Designing a nanobody against Gp44

The site on Gp44 poses a mixed chemical problem. A helix displays greasy methionines among charged residues, while loops from near both ends of the chain offer exposed backbone, small hydrophobic groups and further charges. A binder has to cover the nonpolar patches without leaving nearby polar groups short of partners. Every structure and outcome here is computed, and none is measured.

Gp44 sequence: MDHRLSSRIDAPYSDSEKAEDMRMMRIVLADYTRNGIATMTESEKVTYLSASLLSAYQLIRSVAGDEWVRSWLEAALYDVKNNPCAVEIRKPS

Starting nanobody (VHH): DVQLQASGGGSVQAGGSLRLSCVASQNIEDAISVGWYRQVPGSQRERVALIQLDSINYAGSVEGRFTISRDNAKNSIYLQMNNLKPEDSAVYYCRAYLIGSYWGQGTQVTVSS

Residues are numbered sequentially along each chain, without an antibody numbering scheme. Substitutions are always in the binder, whose three variable loops are CDR1, CDR2 and CDR3. Each mutant is made from the best design so far and compared with it.

1. What follows from changing L to M at position 98, in CDR3? The mutant ranks about the same, so the starting design stays. Both side chains rest against target M22. Methionine is more flexible than leucine but similarly hydrophobic, which probably lets it do the same job.

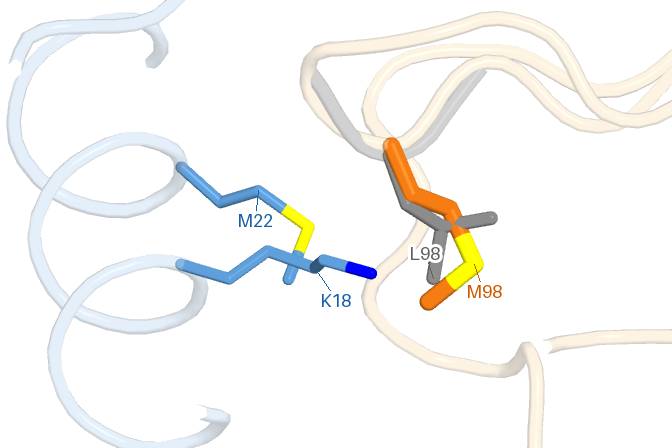
L to M at position 98 near target K18 and M22, with the old side chain gray, the new one orange and target residues blue. Here and below, any dashes link polar atoms that lie close in one sampled model; some don't hold up in repeat predictions, and the text doesn't count them.

2. How does the design respond to D to R at position 30 in CDR1, L to F at position 50 in CDR2, and I to L at position 99 in CDR3? Predicted affinity is lower. Position 30 keeps its backbone hydrogen bond to target R26 but loses the salt bridge, and now carries the same charge as that arginine. F50 still touches target E88 but no longer V87, and L99 lets go of target S6. Binder N57 gains a hydrogen bond to target E88, while binder Y37 loses one to the target's C85 backbone. The losses cannot be assigned to any one substitution.

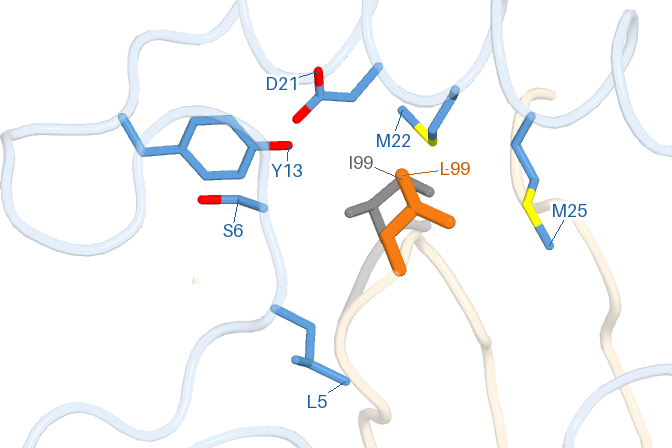
I to L at position 99, with target L5, S6, Y13, D21, M22 and M25.

3. What comes of D to W at position 30, S to T at position 55 in CDR2, and R to P at position 95 in CDR3? Computed binding goes down sharply, and the mutant cannot be placed reliably on the target. Binder R95 had hydrogen bonded to the backbone of target P84 and C85, which proline cannot do. That is a plausible cause, although the other substitutions also alter residues touching target R26 and R90.

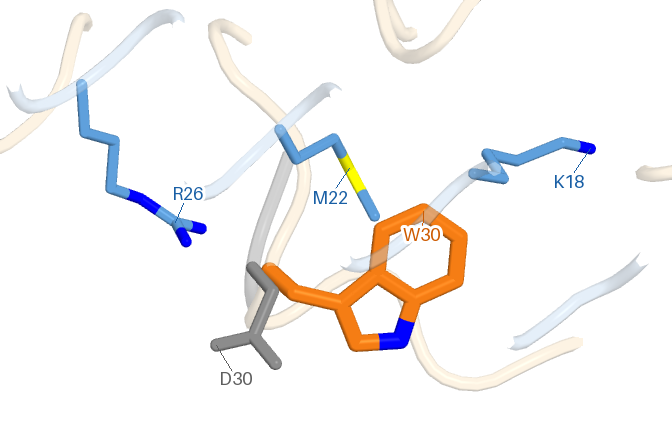
D to W at position 30, laid onto the earlier design's pose, with target K18, M22 and R26.

4. What does D to G at position 30 do by itself? The mutant ranks lower, and it sits differently on the target. D30 had met target R26 through both side chain and backbone, whereas the G30 backbone bonds to target S71. Glycine allows many backbone conformations, so it may loosen CDR1 enough to unsettle the original arrangement.

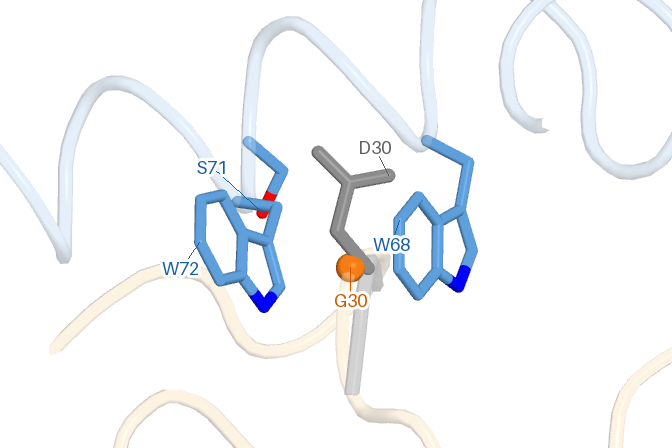
D to G at position 30, with the old binder laid onto the new pose beside target W68, S71 and W72.

5. What is the effect of S to Q at position 33 in CDR1, with L to P at position 98 and S to N at position 101 in CDR3? The combination is strongly disfavored by the calculation. Yet Q33 keeps the hydrogen bond to the target's A86 backbone, P98 still meets target M22, and position 101 loses only a glancing touch on target N83. Elsewhere, a few contacts come and go, with binder I32 shifting from target M22 to R26. These changes do not readily explain so large a drop.

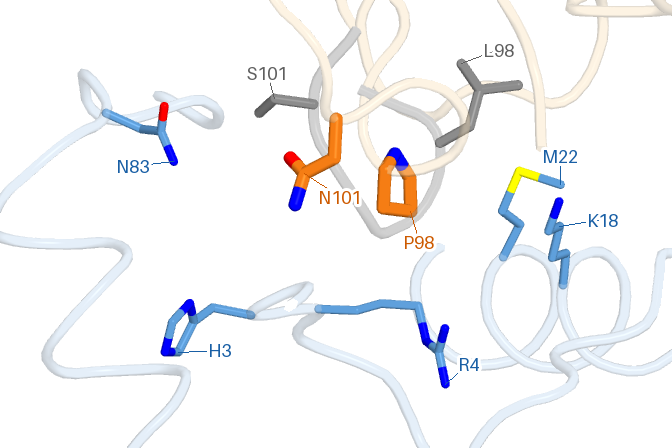
L to P at position 98 and S to N at position 101, with target H3, R4, K18, M22 and N83.

6. How does a mutant fare with N to Q at position 57 in CDR2, plus Y to L at position 97 and Y to Q at position 102 in CDR3? It ranks far lower, and its position on the target is uncertain. N57 had only grazed the target, but Y97 lay against target M25 and A86, and Y102 hydrogen bonded to target K18. The tyrosines look like the more serious losses, though this mutant cannot separate them.

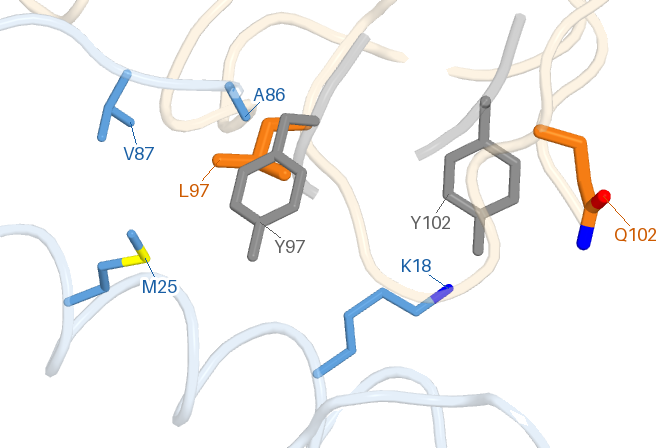
Y to L at position 97 and Y to Q at position 102, laid onto the earlier design's pose, with target K18, M25, A86 and V87.

7. What happens with Y to P at position 97 alone? The substitution is predicted to destabilize the complex severely, and no dependable binding geometry emerges. The tyrosine had spanned two parts of the site, touching target M25 on the helix and A86 in the loop. Proline lacks that reach and also restricts the backbone, and either could matter.

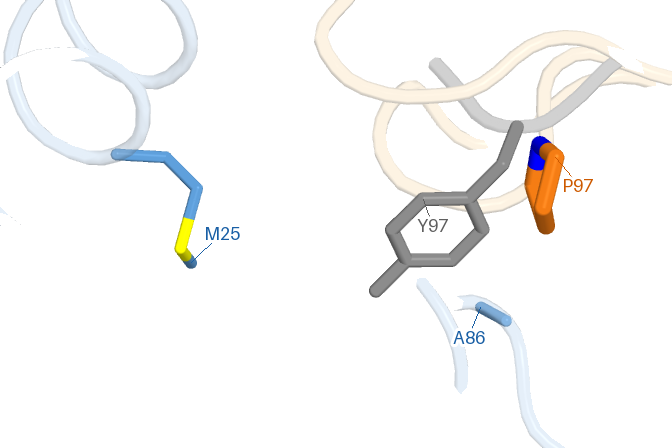
Y to P at position 97, with target M25 and A86.

8. What results from D to L at position 30, with S to A at position 55 and Y to F at position 58 in CDR2? Predicted affinity is essentially unchanged, and the mutant is not kept. L30 retains the backbone hydrogen bond to target R26 without the salt bridge. A55 loses touch with target R90, F58 just brushes it, and binder Y102 loses its bond to target K18. Unless the substitutions offset one another, the charge at position 30 appears dispensable.

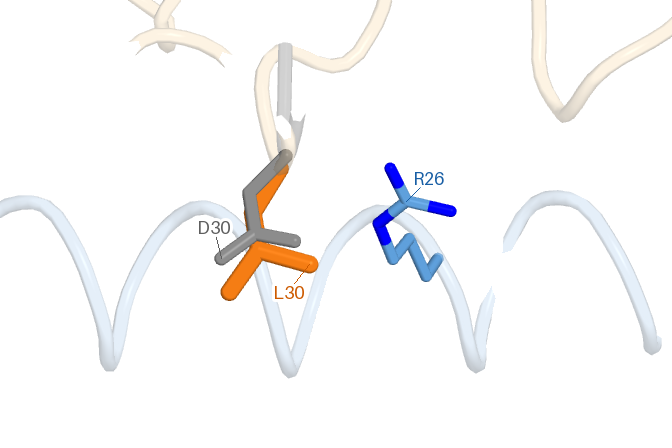
D to L at position 30, with target R26.

9. What about S to D at position 33, with L to F at position 50 and Q to F at position 52 in CDR2? Computed binding falls steeply, and the model finds no trustworthy placement. All three original residues faced the target's A86 to E88 stretch, with S33 and Q52 hydrogen bonding to its backbone. Two bulky rings and a new negative charge may fit poorly there, but their individual effects are unknown.

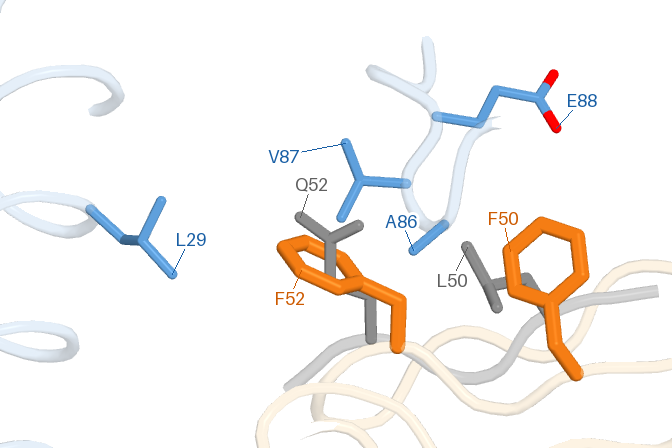
Q to F at position 52 and L to F at position 50, with target L29, A86, V87 and E88.

10. What does the calculation make of Y to T at position 97? This mutant ranks much lower and cannot be positioned with confidence. Threonine keeps a hydroxyl and avoids proline's backbone restriction, but it is probably too short to cover target M25 and A86. Together with mutant 7, this suggests that the large ring itself matters.

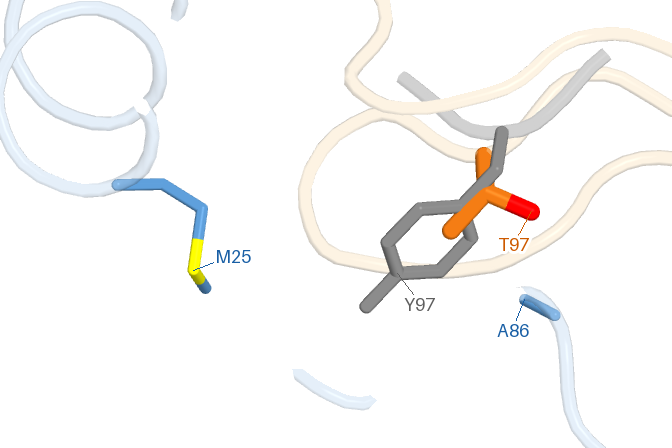
Y to T at position 97, with target M25 and A86.

11. What follows from L to D at position 50, I to P at position 99, and G to R at position 100 in CDR3? Predicted affinity is higher, and this becomes the best design so far. D50 trades leucine's contacts with target V87 and E88 for a salt bridge to target R90, which binder Q52 and S55 also engage. The acid may offset the like charge of binder R47, now close to that arginine. P99 touches target L5 and D21, where isoleucine had touched S6, D21, M22 and M25. Glycine had no steady partner, but R100 lies against target Y13 and forms a salt bridge with target D2. The gain belongs to the set, and comes despite lost hydrogen bonds from binder Y37 and Y102.

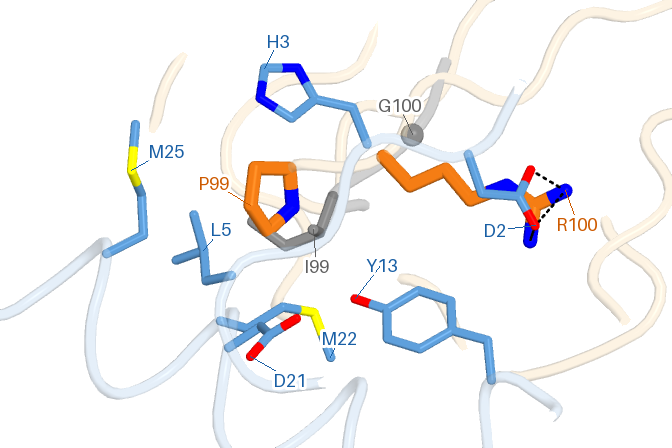
I to P at position 99 and G to R at position 100, with target D2, H3, L5, Y13, D21, M22 and M25.

12. What does a charge reversal, E to R at position 29 in CDR1, do? The ranking holds about level, so mutant 11 stays. E29 only skimmed target R26, and R29 has no lasting partner. Binder S33 loses its bond to target A86 at no clear cost. Position 29 probably lies too far toward the edge for its charge to count.

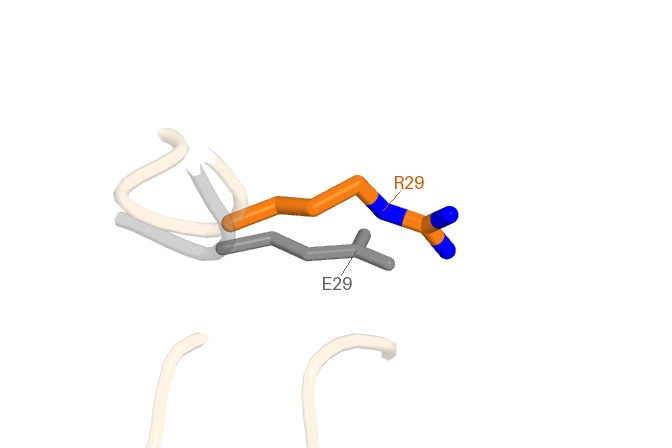
E to R at position 29, with no target residue close enough to be drawn.

13. What happens on reverting R to G at position 100? Computed binding hardly moves, and the arginine is retained. Its contacts with target D2 and Y13 give way to a hydrogen bond between the backbones of G100 and target L5, with small rearrangements elsewhere. This suggests that the gain in mutant 11 rests mainly on D50, P99 or both.

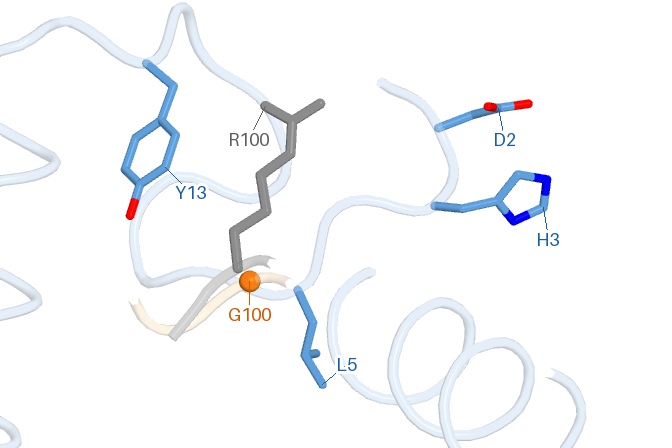
R to G at position 100, with target D2, H3, L5 and Y13.

14. How do S to R at position 33, L to P at position 53 in CDR2, and L to Y at position 98 fare together? They are heavily disfavored by the calculation, which leaves the binder's placement unresolved. S33 had bonded to the target's A86 backbone, L53 had rested on target R26 and L29, and L98 on target M22. Crowding by the larger side chains or distortion of CDR2 by proline could each be responsible.

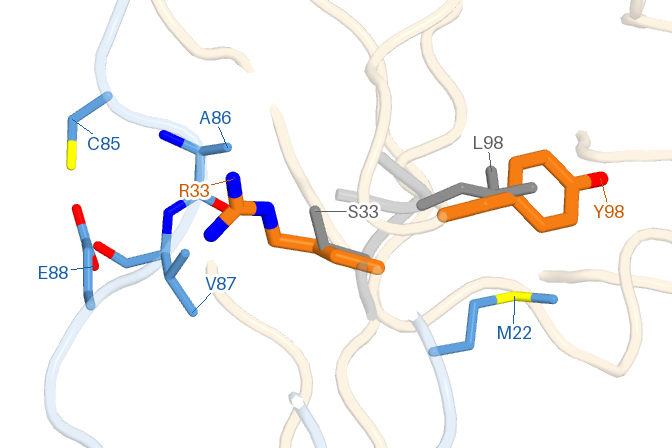
S to R at position 33 and L to Y at position 98, laid onto the earlier design's pose, with target M22, C85, A86, V87 and E88.

15. What comes of D to T at position 30? The mutant ranks about even and is not carried forward. T30 keeps the backbone hydrogen bond to target R26. It loses the touch that D30 makes on target M22 in this design, while binder P99 picks up that methionine. As in mutant 8, the backbone bond seems to matter more than the acid.

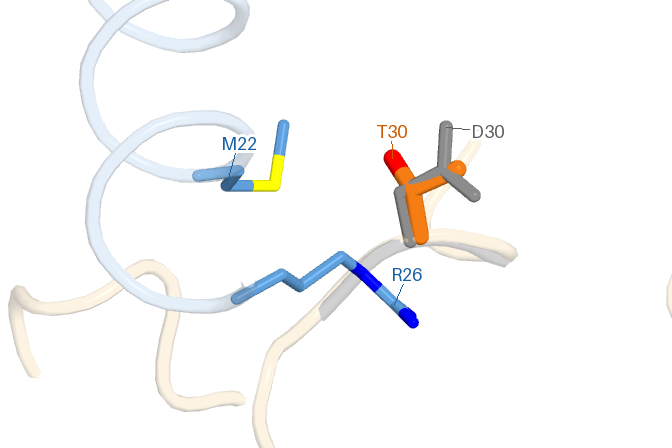
D to T at position 30, with target M22 and R26.

16. What does L to M at position 98 do in the present background? It is predicted to stabilize the complex, and the mutant becomes the best design so far. M98 keeps the contact with target M22 and adds a backbone hydrogen bond to target Y13. Binder Q26 gains a hydrogen bond to target D15, and binder Y102 settles against target K18. The same substitution was neutral in mutant 1, so its value apparently depends on the changes made since, perhaps the neighboring P99 and R100.

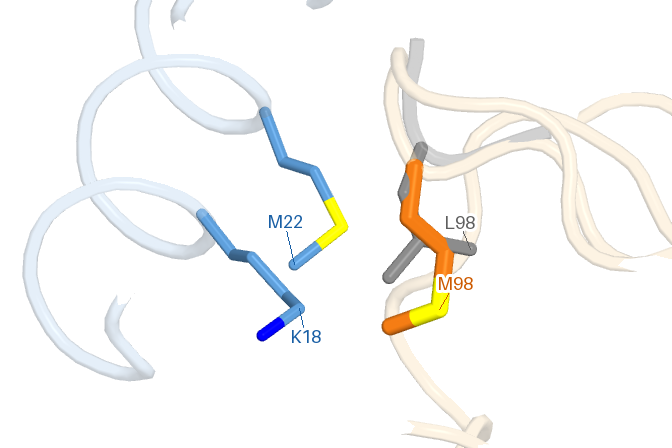
L to M at position 98, with target K18 and M22.

17. What is the effect of S to F at position 33, P to L at position 99, and R to S at position 100? Computed binding goes down. F33 touches target A86 but cannot replace serine's hydrogen bond. L99 keeps target D21 and M25 but loses L5. R100, which by now bonds to the backbone of target R8 and A11 and lies against Y13, gives way to a serine bonded to the target's L5 backbone. The newly gained contacts of binder Q26 and Y102 also disappear. CDR3 may have shifted, but no single substitution can be blamed.

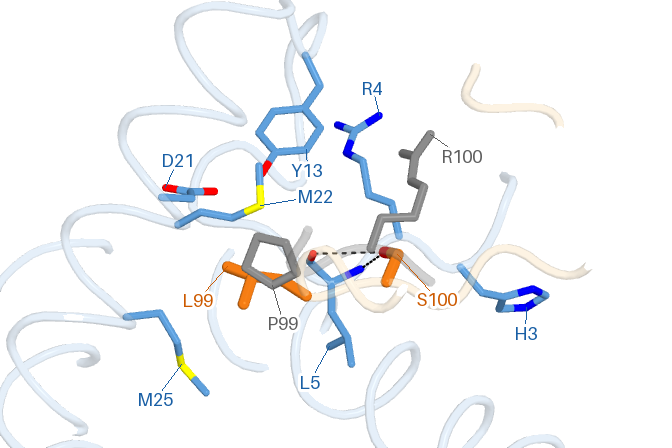
P to L at position 99 and R to S at position 100, with target H3, R4, L5, Y13, D21, M22 and M25.

18. What results from Y to H at position 97? Predicted affinity is lower, and the tyrosine stays. Y97 covers target M25, A86 and V87 in this design, while H97 reaches only A86. Histidine's smaller, more polar ring seems to fill part of the role, consistent with a milder drop than proline or threonine caused in the starting design.

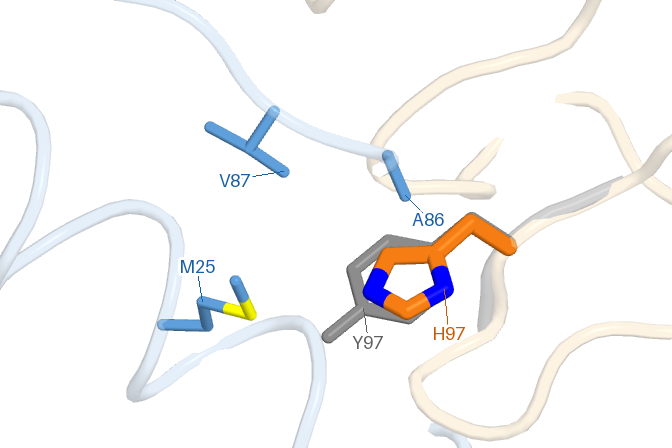
Y to H at position 97, with target M25, A86 and V87.

The best design overall is mutant 16, which ranks far higher than the start and has a confidently predicted interface. It carries L to D at position 50, L to M at position 98, I to P at position 99 and G to R at position 100.

Final nanobody: DVQLQASGGGSVQAGGSLRLSCVASQNIEDAISVGWYRQVPGSQRERVADIQLDSINYAGSVEGRFTISRDNAKNSIYLQMNNLKPEDSAVYYCRAYMPRSYWGQGTQVTVSS

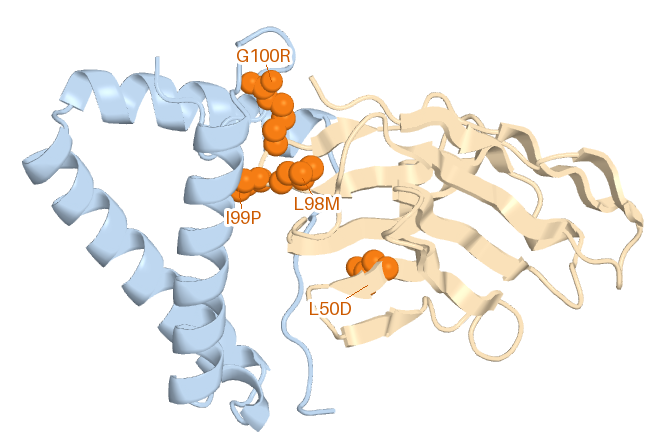
The whole final complex, with the target pale blue, the binder pale orange and the side chains that differ from the start as orange spheres.

For this target, the predictions favor a binder that joins the methionine patch to the nearby loops. The clearest preference is for a large aromatic ring at binder position 97, where tyrosine spans target M25, A86 and V87. Hydrophobic I32 and M98 complete the cover over target M22 and M25. Binder S33, Q52 and R95 hydrogen bond to the target backbone between P84 and E88, and seem worth keeping, although none was changed alone.

The calculation also favors an acid at position 50, facing target R90, in combination with proline at position 99, beside target L5. Position 100 can take arginine or glycine, at least alongside L98. Position 30 needs a backbone that meets target R26 more than it needs a charge, and position 29 tolerates a charge reversal. The changes to avoid are smaller side chains at position 97, glycine at position 30 and, on the weaker evidence of combined substitutions, bulky groups at positions 33, 50 and 52 or proline at positions 53, 95 and 98.